User: The target is the host attachment protein from Alphaproteobacteria: MKPVRTLVLIANEREARILENAGVGKGLAELSSLDASAINSEAIEYADTPGRSRAAPGTARHGFEPPTSERRQARDAFAAHVLDALHAQAAKGGHERLILAAPPKMLGELRGGLGQLADKVTGSLDKDIVKVPARDLPRHFEAIAAF

The starting binder is: NPEEDFEIAFRSFKFSVLQVRAILEELRKARKGSKEFRKLMKELRRAIRFLRKAFRRFIEAARAVQ

Predicted structure:
Amino acid sequence: MKPVRTLVLIANEREARILENAGVGKGLAELSSLDASAINSEAIEYADTPGRSRAAPGTARHGFEPPTSERRQARDAFAAHVLDALHAQAAKGGHERLILAAPPKMLGELRGGLGQLADKVTGSLDKDIVKVPARDLPRHFEAIAAF
Amino acid sequence: NPEEDFEIAFRSFKFSVLQVRAILEELRKARKGSKEFRKLMKELRRAIRFLRKAFRRFIEAARAVQ
């Protein structure tokens, strides 16, 4: 009998990892990773570049935070990109189960776009664990999977 | 949403059964006392622990939709 395989998607609004488990105790192997910077489609104007972008002396350092609607649009765009990658991996076949891990709003967006893959979901984690090394991931999933 | 929770729990339980069945098939092929046999027994124990958890969750989800 062929190994029973699980596809695992771990994501937040800026990064995603697609991993595979090939059976009990086999852990997780990374298949691909994605970064939101790969889909930033900001066209750079090649018209005259004035080269004058400098802060006034004494200006307080400001972190740029986009408006809430722009942040939502960026999250939705990245979620769509992640879903395209997930469907591409699933199209190769051989996975009996899908498990997701992401913060709440990202998880909701991902679940909403699964299409036919929704029928393979057996669990999810409402956590941002994208930075966890692969060898440490199985214990984060212990409640919903025997990796 | 209790009905969605039930569907997810049911799928998880079905998968846990499939996983145990796959290990049992490999165990029947393995030479008793071999390194492979001992490894499969360890995997089986982990799979059975998960199956018990998945069954419990399935029963709890089923009660919530009654």

Advisor: All structures and outcomes here come from a structure prediction model, without experimental confirmation.

User: What does lysine in place of the binder's Glu26 do? The glutamate grazes the target's Met1.

Advisor: Predicted affinity decreases sharply, and the model finds no reliable pose. Added positive charge may be unwelcome near the target's amino terminus and Lys2, though so faint a contact explains little.

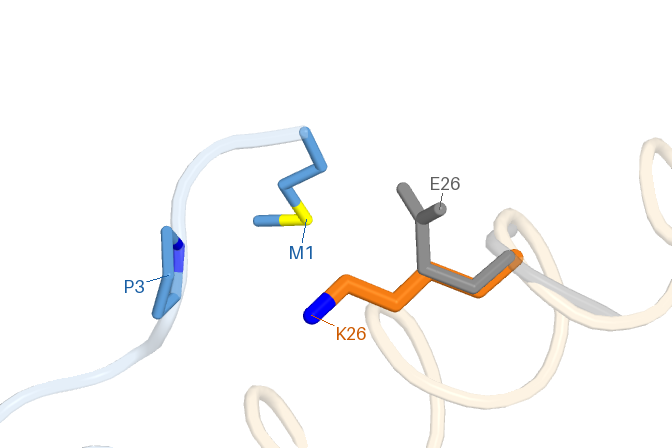
Lysine (orange) in place of Glu26 (gray), overlaid on the parent pose, with target Met1 and Pro3 (blue). The close-ups each come from a single predicted structure, whose polar contacts are dashed; a bond that most other predictions lack is treated as absent in the text.

User: What about tyrosine in place of Ala22, which rests against the target's Met1?

Advisor: This design is predicted to bind much better and becomes the parent sequence. Tyrosine lies across target Met1, Lys2 and Pro3, probably covering surface that a methyl group cannot reach. Nearby packing adjusts too: binder Phe15 gains target Thr122 and binder Gln19 gains target Val4, while binder Leu18 loses Val4 and Glu96.

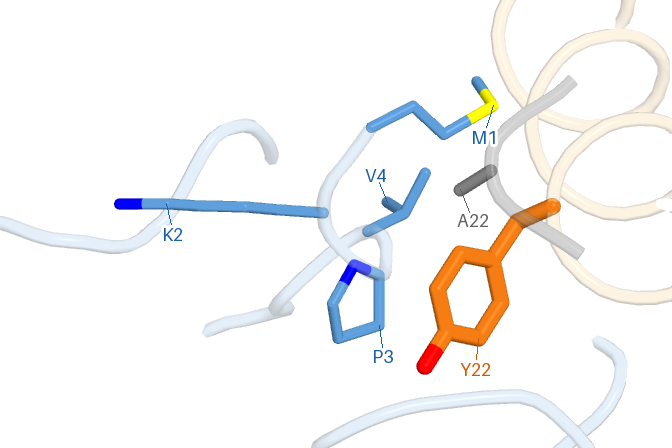
Tyrosine in place of Ala22, with target Met1, Lys2, Pro3 and Val4.

User: And tryptophan in place of Tyr22, against those first three target residues?

Advisor: The model finds it less likely to bind, so tyrosine stays. Tryptophan touches the same residues, suggesting that its extra bulk adds nothing and fits less comfortably.

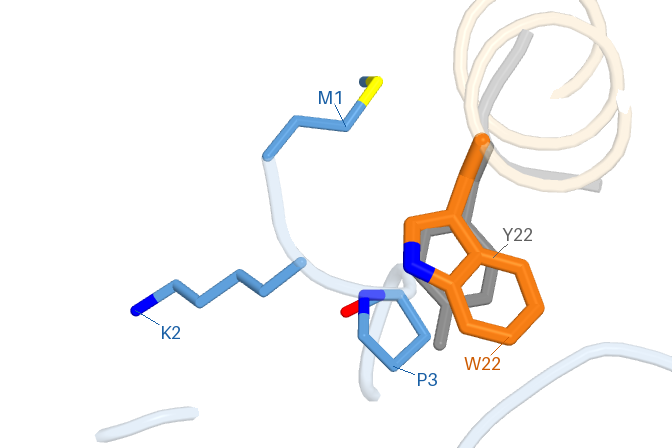
Tryptophan in place of Tyr22, with target Met1, Lys2 and Pro3.

User: How about threonine in place of Arg11 with asparagine in place of Arg21? Arg11 hydrogen-bonds to the target backbone at Ala118, Asp119 and Val121, and Arg21 contacts target Met1.

Advisor: The pair is predicted to be strongly deleterious, leaving no trustworthy pose. Both replacements are shorter and less favorable in a helix, which might unsettle the binder's first helix, but their effects cannot be separated.

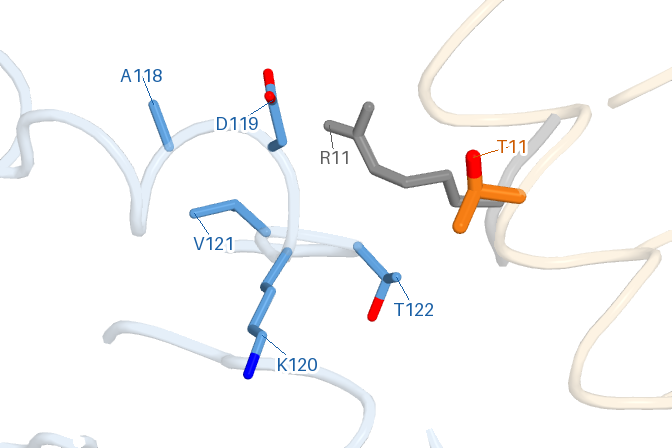
Threonine in place of Arg11, with target residues Ala118 through Thr122.

User: What happens with methionine in place of Leu18, which sits against target Met1?

Advisor: Predicted affinity is about unchanged, and leucine stays. Methionine only brushes target Met1 and Val4, so close packing here seems to matter little.

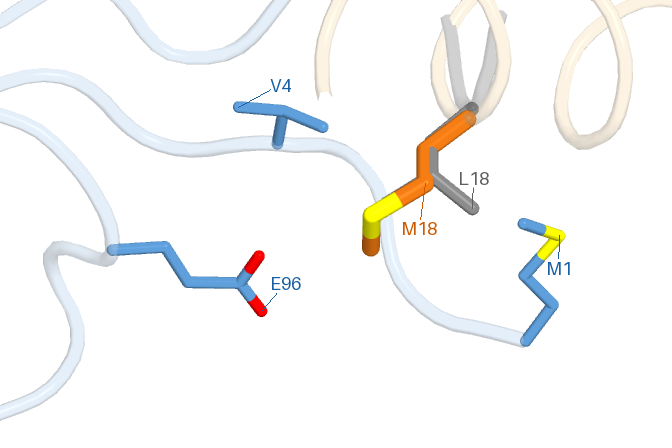
Methionine in place of Leu18, with target Met1, Val4 and Glu96.

User: What about alanine in place of Arg11, the residue bonded to the target backbone around Asp119?

Advisor: It is predicted to be neutral and is not kept. Alanine makes only faint contact with target Asp119, Val121 and Thr122, while binder Leu18 regains target Val4 and Glu96. The arginine's hydrogen bonds appear dispensable, so their loss alone is unlikely to explain the threonine and asparagine result.

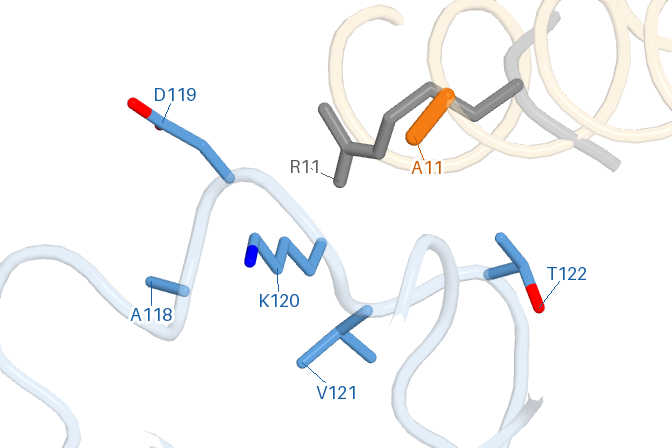
Alanine in place of Arg11, with target residues Ala118 through Thr122.

User: And arginine in place of Phe10 with lysine in place of Arg46? Phe10 has no lasting target contact, while Arg46, on the second helix, skims target Val24, Gly25, Pro138, Ala146 and Phe147.

Advisor: Predicted affinity increases, and both mutations join Tyr22 in the parent sequence. Lys46 settles against target Val24 and Ala146, while Arg10 stays off the target. The slimmer lysine may fit better, or arginine may suit an exposed position, but neither can be credited alone.

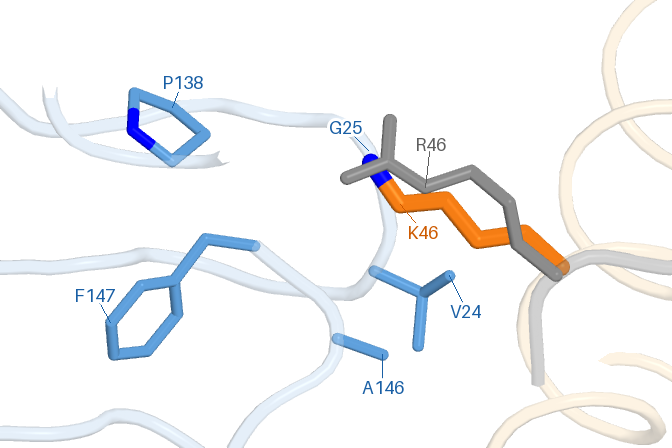
Lysine in place of Arg46, with target Val24, Gly25, Pro138, Ala146 and Phe147.

User: What does lysine in place of Arg49 do? That arginine has no consistent target contact.

Advisor: The design is about as likely to bind, by the model, and is set aside. Lysine keeps the charge and also stays clear of the target.

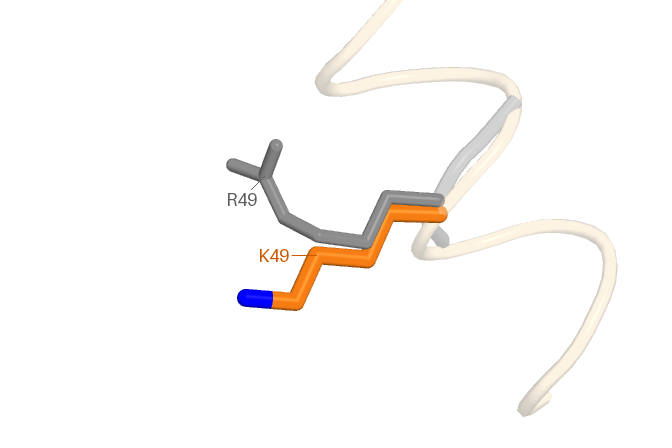
Lysine in place of Arg49, with no target residue near enough to show.

User: And glutamate in place of Asp5, also away from the target?

Advisor: Predicted binding holds level, so aspartate remains. Glutamate makes no steady contact either. Elsewhere, binder Arg57 trades its backbone hydrogen bond from target Ala143 to Thr122, and binder Lys53 gains one to target Glu142, with no evident benefit.

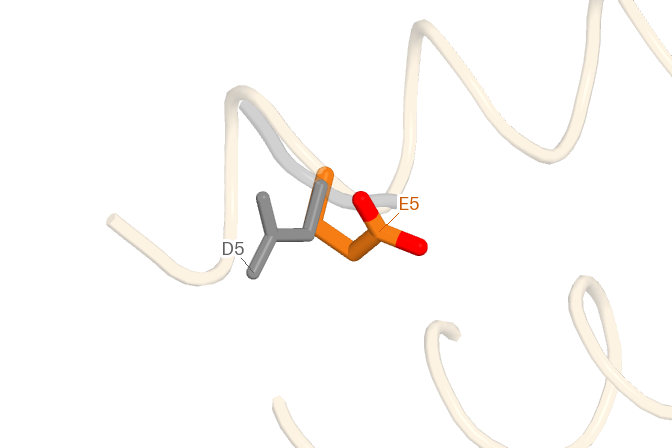
Glutamate in place of Asp5, with no target residue within drawing range.

User: What about alanine in place of Phe50, whose ring covers target Ile144, Ala145 and Ala146?

Advisor: This design is predicted to bind worse and is dropped. Of those contacts, alanine keeps only Ala146, probably leaving part of the target's hydrophobic tail uncovered.

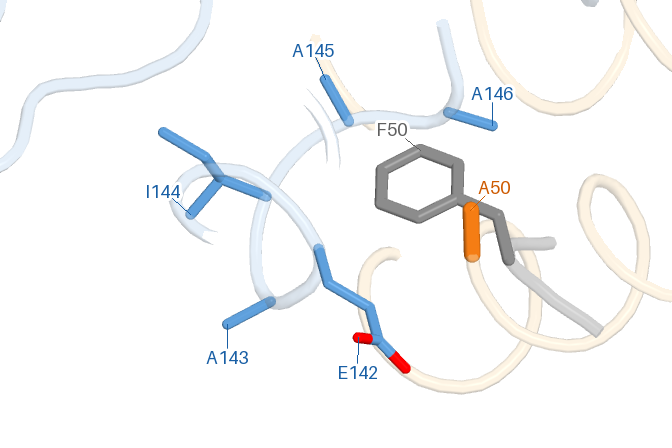
Alanine in place of Phe50, with target residues Glu142 through Ala146.

User: How does tyrosine in place of Phe15 fare? That ring touches target Val4, Glu96, Arg97 and Thr122.

Advisor: The mutation is predicted to be neutral, and phenylalanine stays. Tyrosine preserves those contacts and adds a hydrogen bond to the backbone of Glu96. That bond may merely repay the cost of taking the hydroxyl out of water.

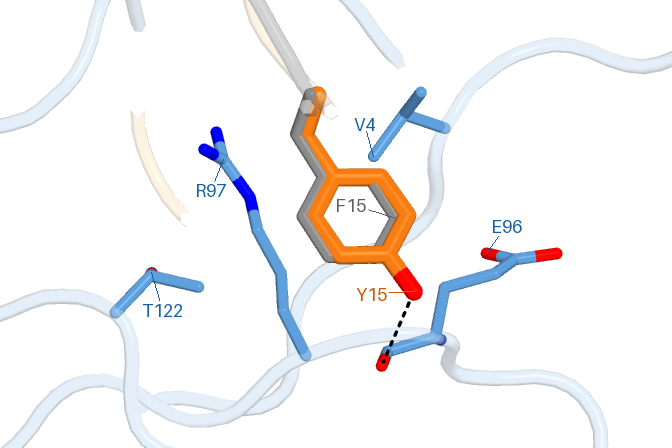
Tyrosine in place of Phe15, with target Val4, Glu96, Arg97 and Thr122.

User: What about isoleucine in place of Gln19 with leucine in place of Arg57? Gln19 meets target Val4 and Val24, and Arg57 hydrogen-bonds to the backbone of target Ala143.

Advisor: The model rates this design far less likely to bind and cannot place it with confidence. Both mutations remove side chains capable of hydrogen bonding, and either or both could be responsible.

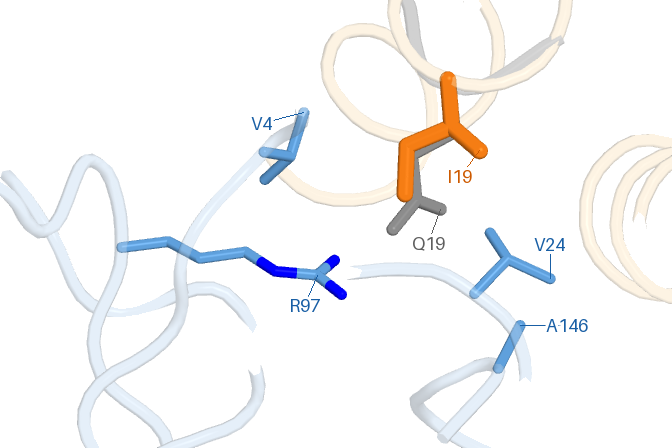
Isoleucine in place of Gln19, overlaid on the parent pose, with target Val4, Val24, Arg97 and Ala146.

User: And glycine in place of Ser12, which touches target Thr122, with aspartate in place of Gln19, beside the two target valines?

Advisor: Predicted affinity hardly moves, and neither is kept. Asp19 retains target Val24 and forms a salt bridge with target Arg97, while binder Gly12 and Phe15 both loosen from target Thr122. The gain and losses may cancel.

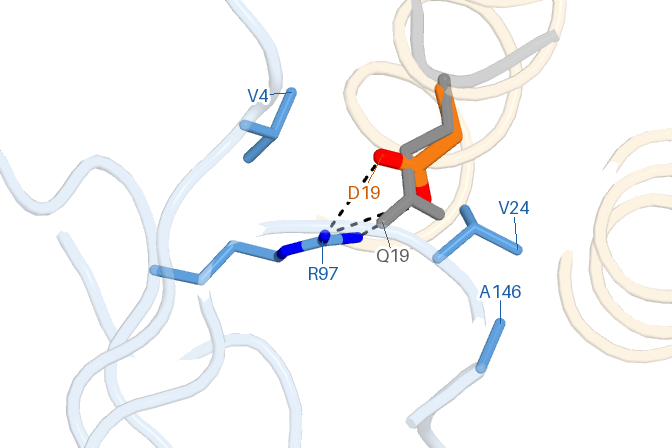
Aspartate in place of Gln19, with target Val4, Val24, Arg97 and Ala146.

User: What does aspartate in place of Lys53 do? The lysine lightly touches target Glu142.

Advisor: It is predicted to be highly deleterious, so lysine stays. Aspartate holds no steady contact and the pose shifts, breaking the salt bridge between binder Glu43 and target Lys26 and pulling binder Lys46 off target Val24. Repulsion from Glu142 is a plausible cause.

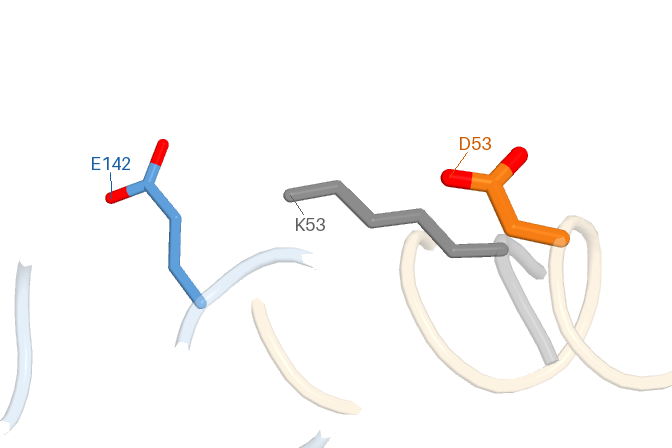
Aspartate in place of Lys53, with target Glu142.

User: Suppose aspartate in place of Gln19 comes with alanine in place of Phe50. The originals contact the target's two valines and its tail, respectively.

Advisor: This design is predicted to bind about as well as the parent sequence, which stands. Asp19 again pairs with target Arg97, and Ala50 touches only target Ala145. Since Ala50 alone lowers predicted affinity, aspartate appears to compensate, perhaps through that salt bridge.

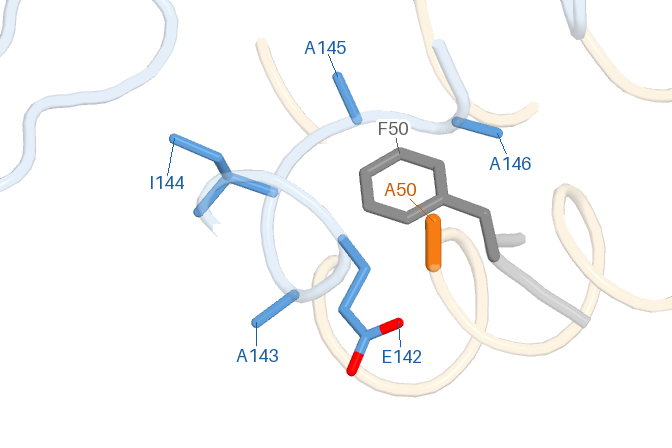
Alanine in place of Phe50, with target residues Glu142 through Ala146.

User: What about aspartate in place of Gln19 with isoleucine in place of Glu43? Both originals touch target Val24, and Glu43 also pairs with target Lys26.

Advisor: The combination is predicted to be neutral and is not adopted. Ile43 gives up the salt bridge and lies against target Val24 and Gly25, while Asp19 pairs with target Arg97. The Lys26 bridge seems replaceable, at least in this combination.

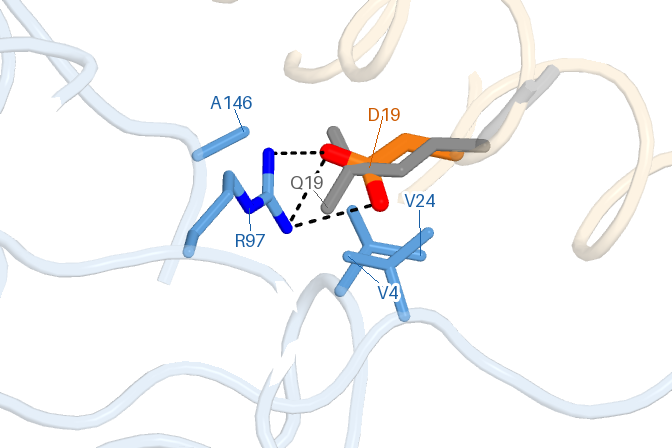
Aspartate in place of Gln19, with target Val4, Val24, Arg97 and Ala146.

User: And isoleucine in place of Lys53, at the edge of target Glu142?

Advisor: Predicted affinity stays much the same, and the parent sequence is unchanged. Isoleucine rests on target Ala143. Positive charge thus seems unnecessary here, consistent with aspartate's negative charge being the trouble.

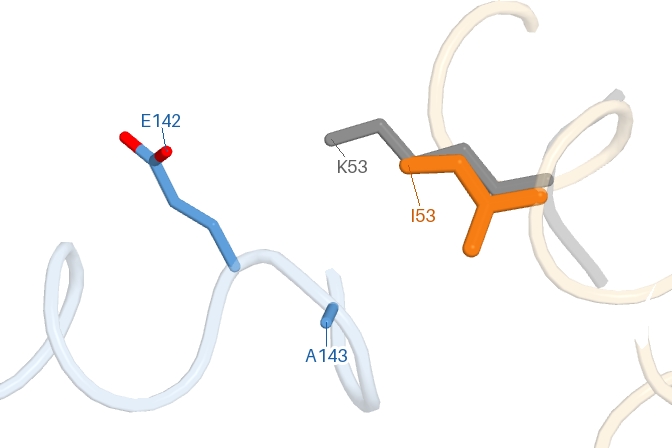
Isoleucine in place of Lys53, with target Glu142 and Ala143.

User: How about aspartate in place of Gln19, next to the target valines, with methionine in place of Arg21, against target Met1?

Advisor: By the model, binding is about equally likely, so neither carries forward. Asp19 pairs with target Arg97, and Met21 maintains the Met1 contact, which suggests that a long side chain can serve at position 21 without a charge.

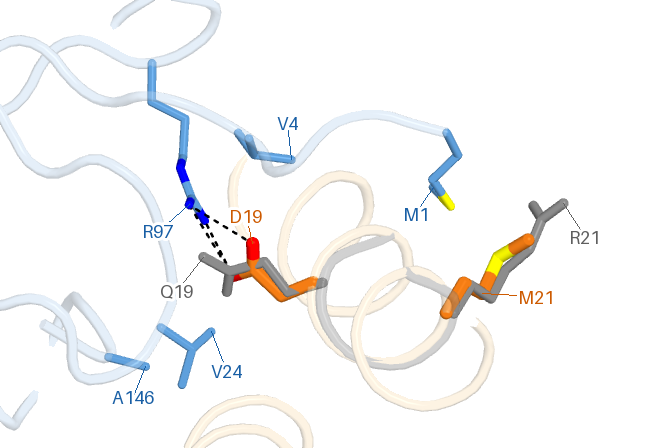
Aspartate in place of Gln19 and methionine in place of Arg21, with target Met1, Val4, Val24, Arg97 and Ala146.

User: What happens with leucine in place of Gln19, which contacts target Val4 and Val24?

Advisor: The design is predicted to bind far worse and is discarded. Leucine only grazes those valines and target Ala146. Binder Phe15 loses target Thr122, and binder Glu43 loses its salt bridge. Despite the valines, this site probably prefers a polar group because target Arg97 is close, which fits the designs containing aspartate and isoleucine too.

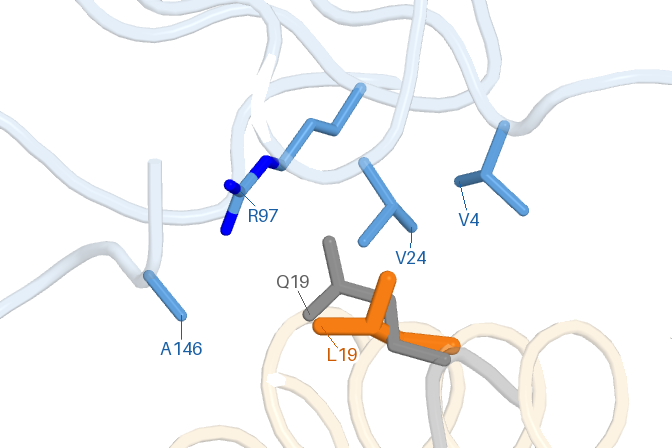
Leucine in place of Gln19, with target Val4, Val24, Arg97 and Ala146.

User: Which design is best overall?

Advisor: The one with tyrosine in place of Ala22, arginine in place of Phe10 and lysine in place of Arg46. It has a confidently modelled interface and is predicted to bind much better than the starting binder.

Its sequence is: NPEEDFEIARRSFKFSVLQVRYILEELRKARKGSKEFRKLMKELRKAIRFLRKAFRRFIEAARAVQ

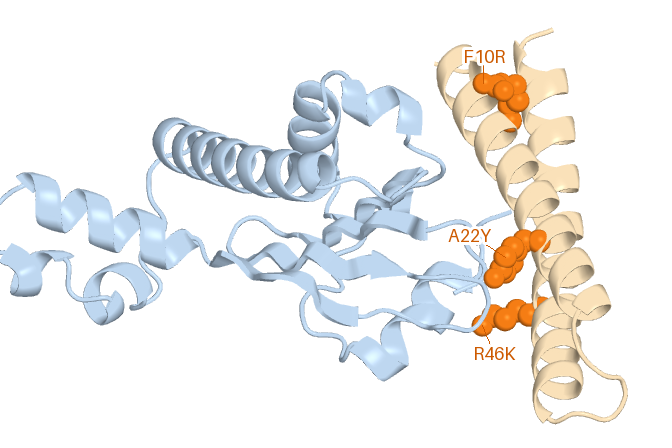
The final complex, with the target pale blue, the binder pale orange and the side chains that differ from the start as orange spheres.

User: What does this target want from a binder?

Advisor: The predictions favor aromatic rings against its two ends. At binder position 22, tyrosine covers target Met1 through Pro3 and is preferred to alanine or tryptophan. At 50, phenylalanine covers target Ile144 through Ala146. Position 15 accepts phenylalanine or tyrosine beside target Val4 and Arg97, and position 19 suits a polar side chain, glutamine or aspartate. Lys46 against target Val24 and Ala146 is favored together with Arg10.

The predictions argue against leucine at binder position 19, aspartate at 53 and lysine at 26, and against pairing Thr11 with Asn21 or Ile19 with Leu57. An added hydrogen bond or salt bridge does not reliably raise predicted affinity, and the clearest gain comes from covering more of the target with a ring of suitable size.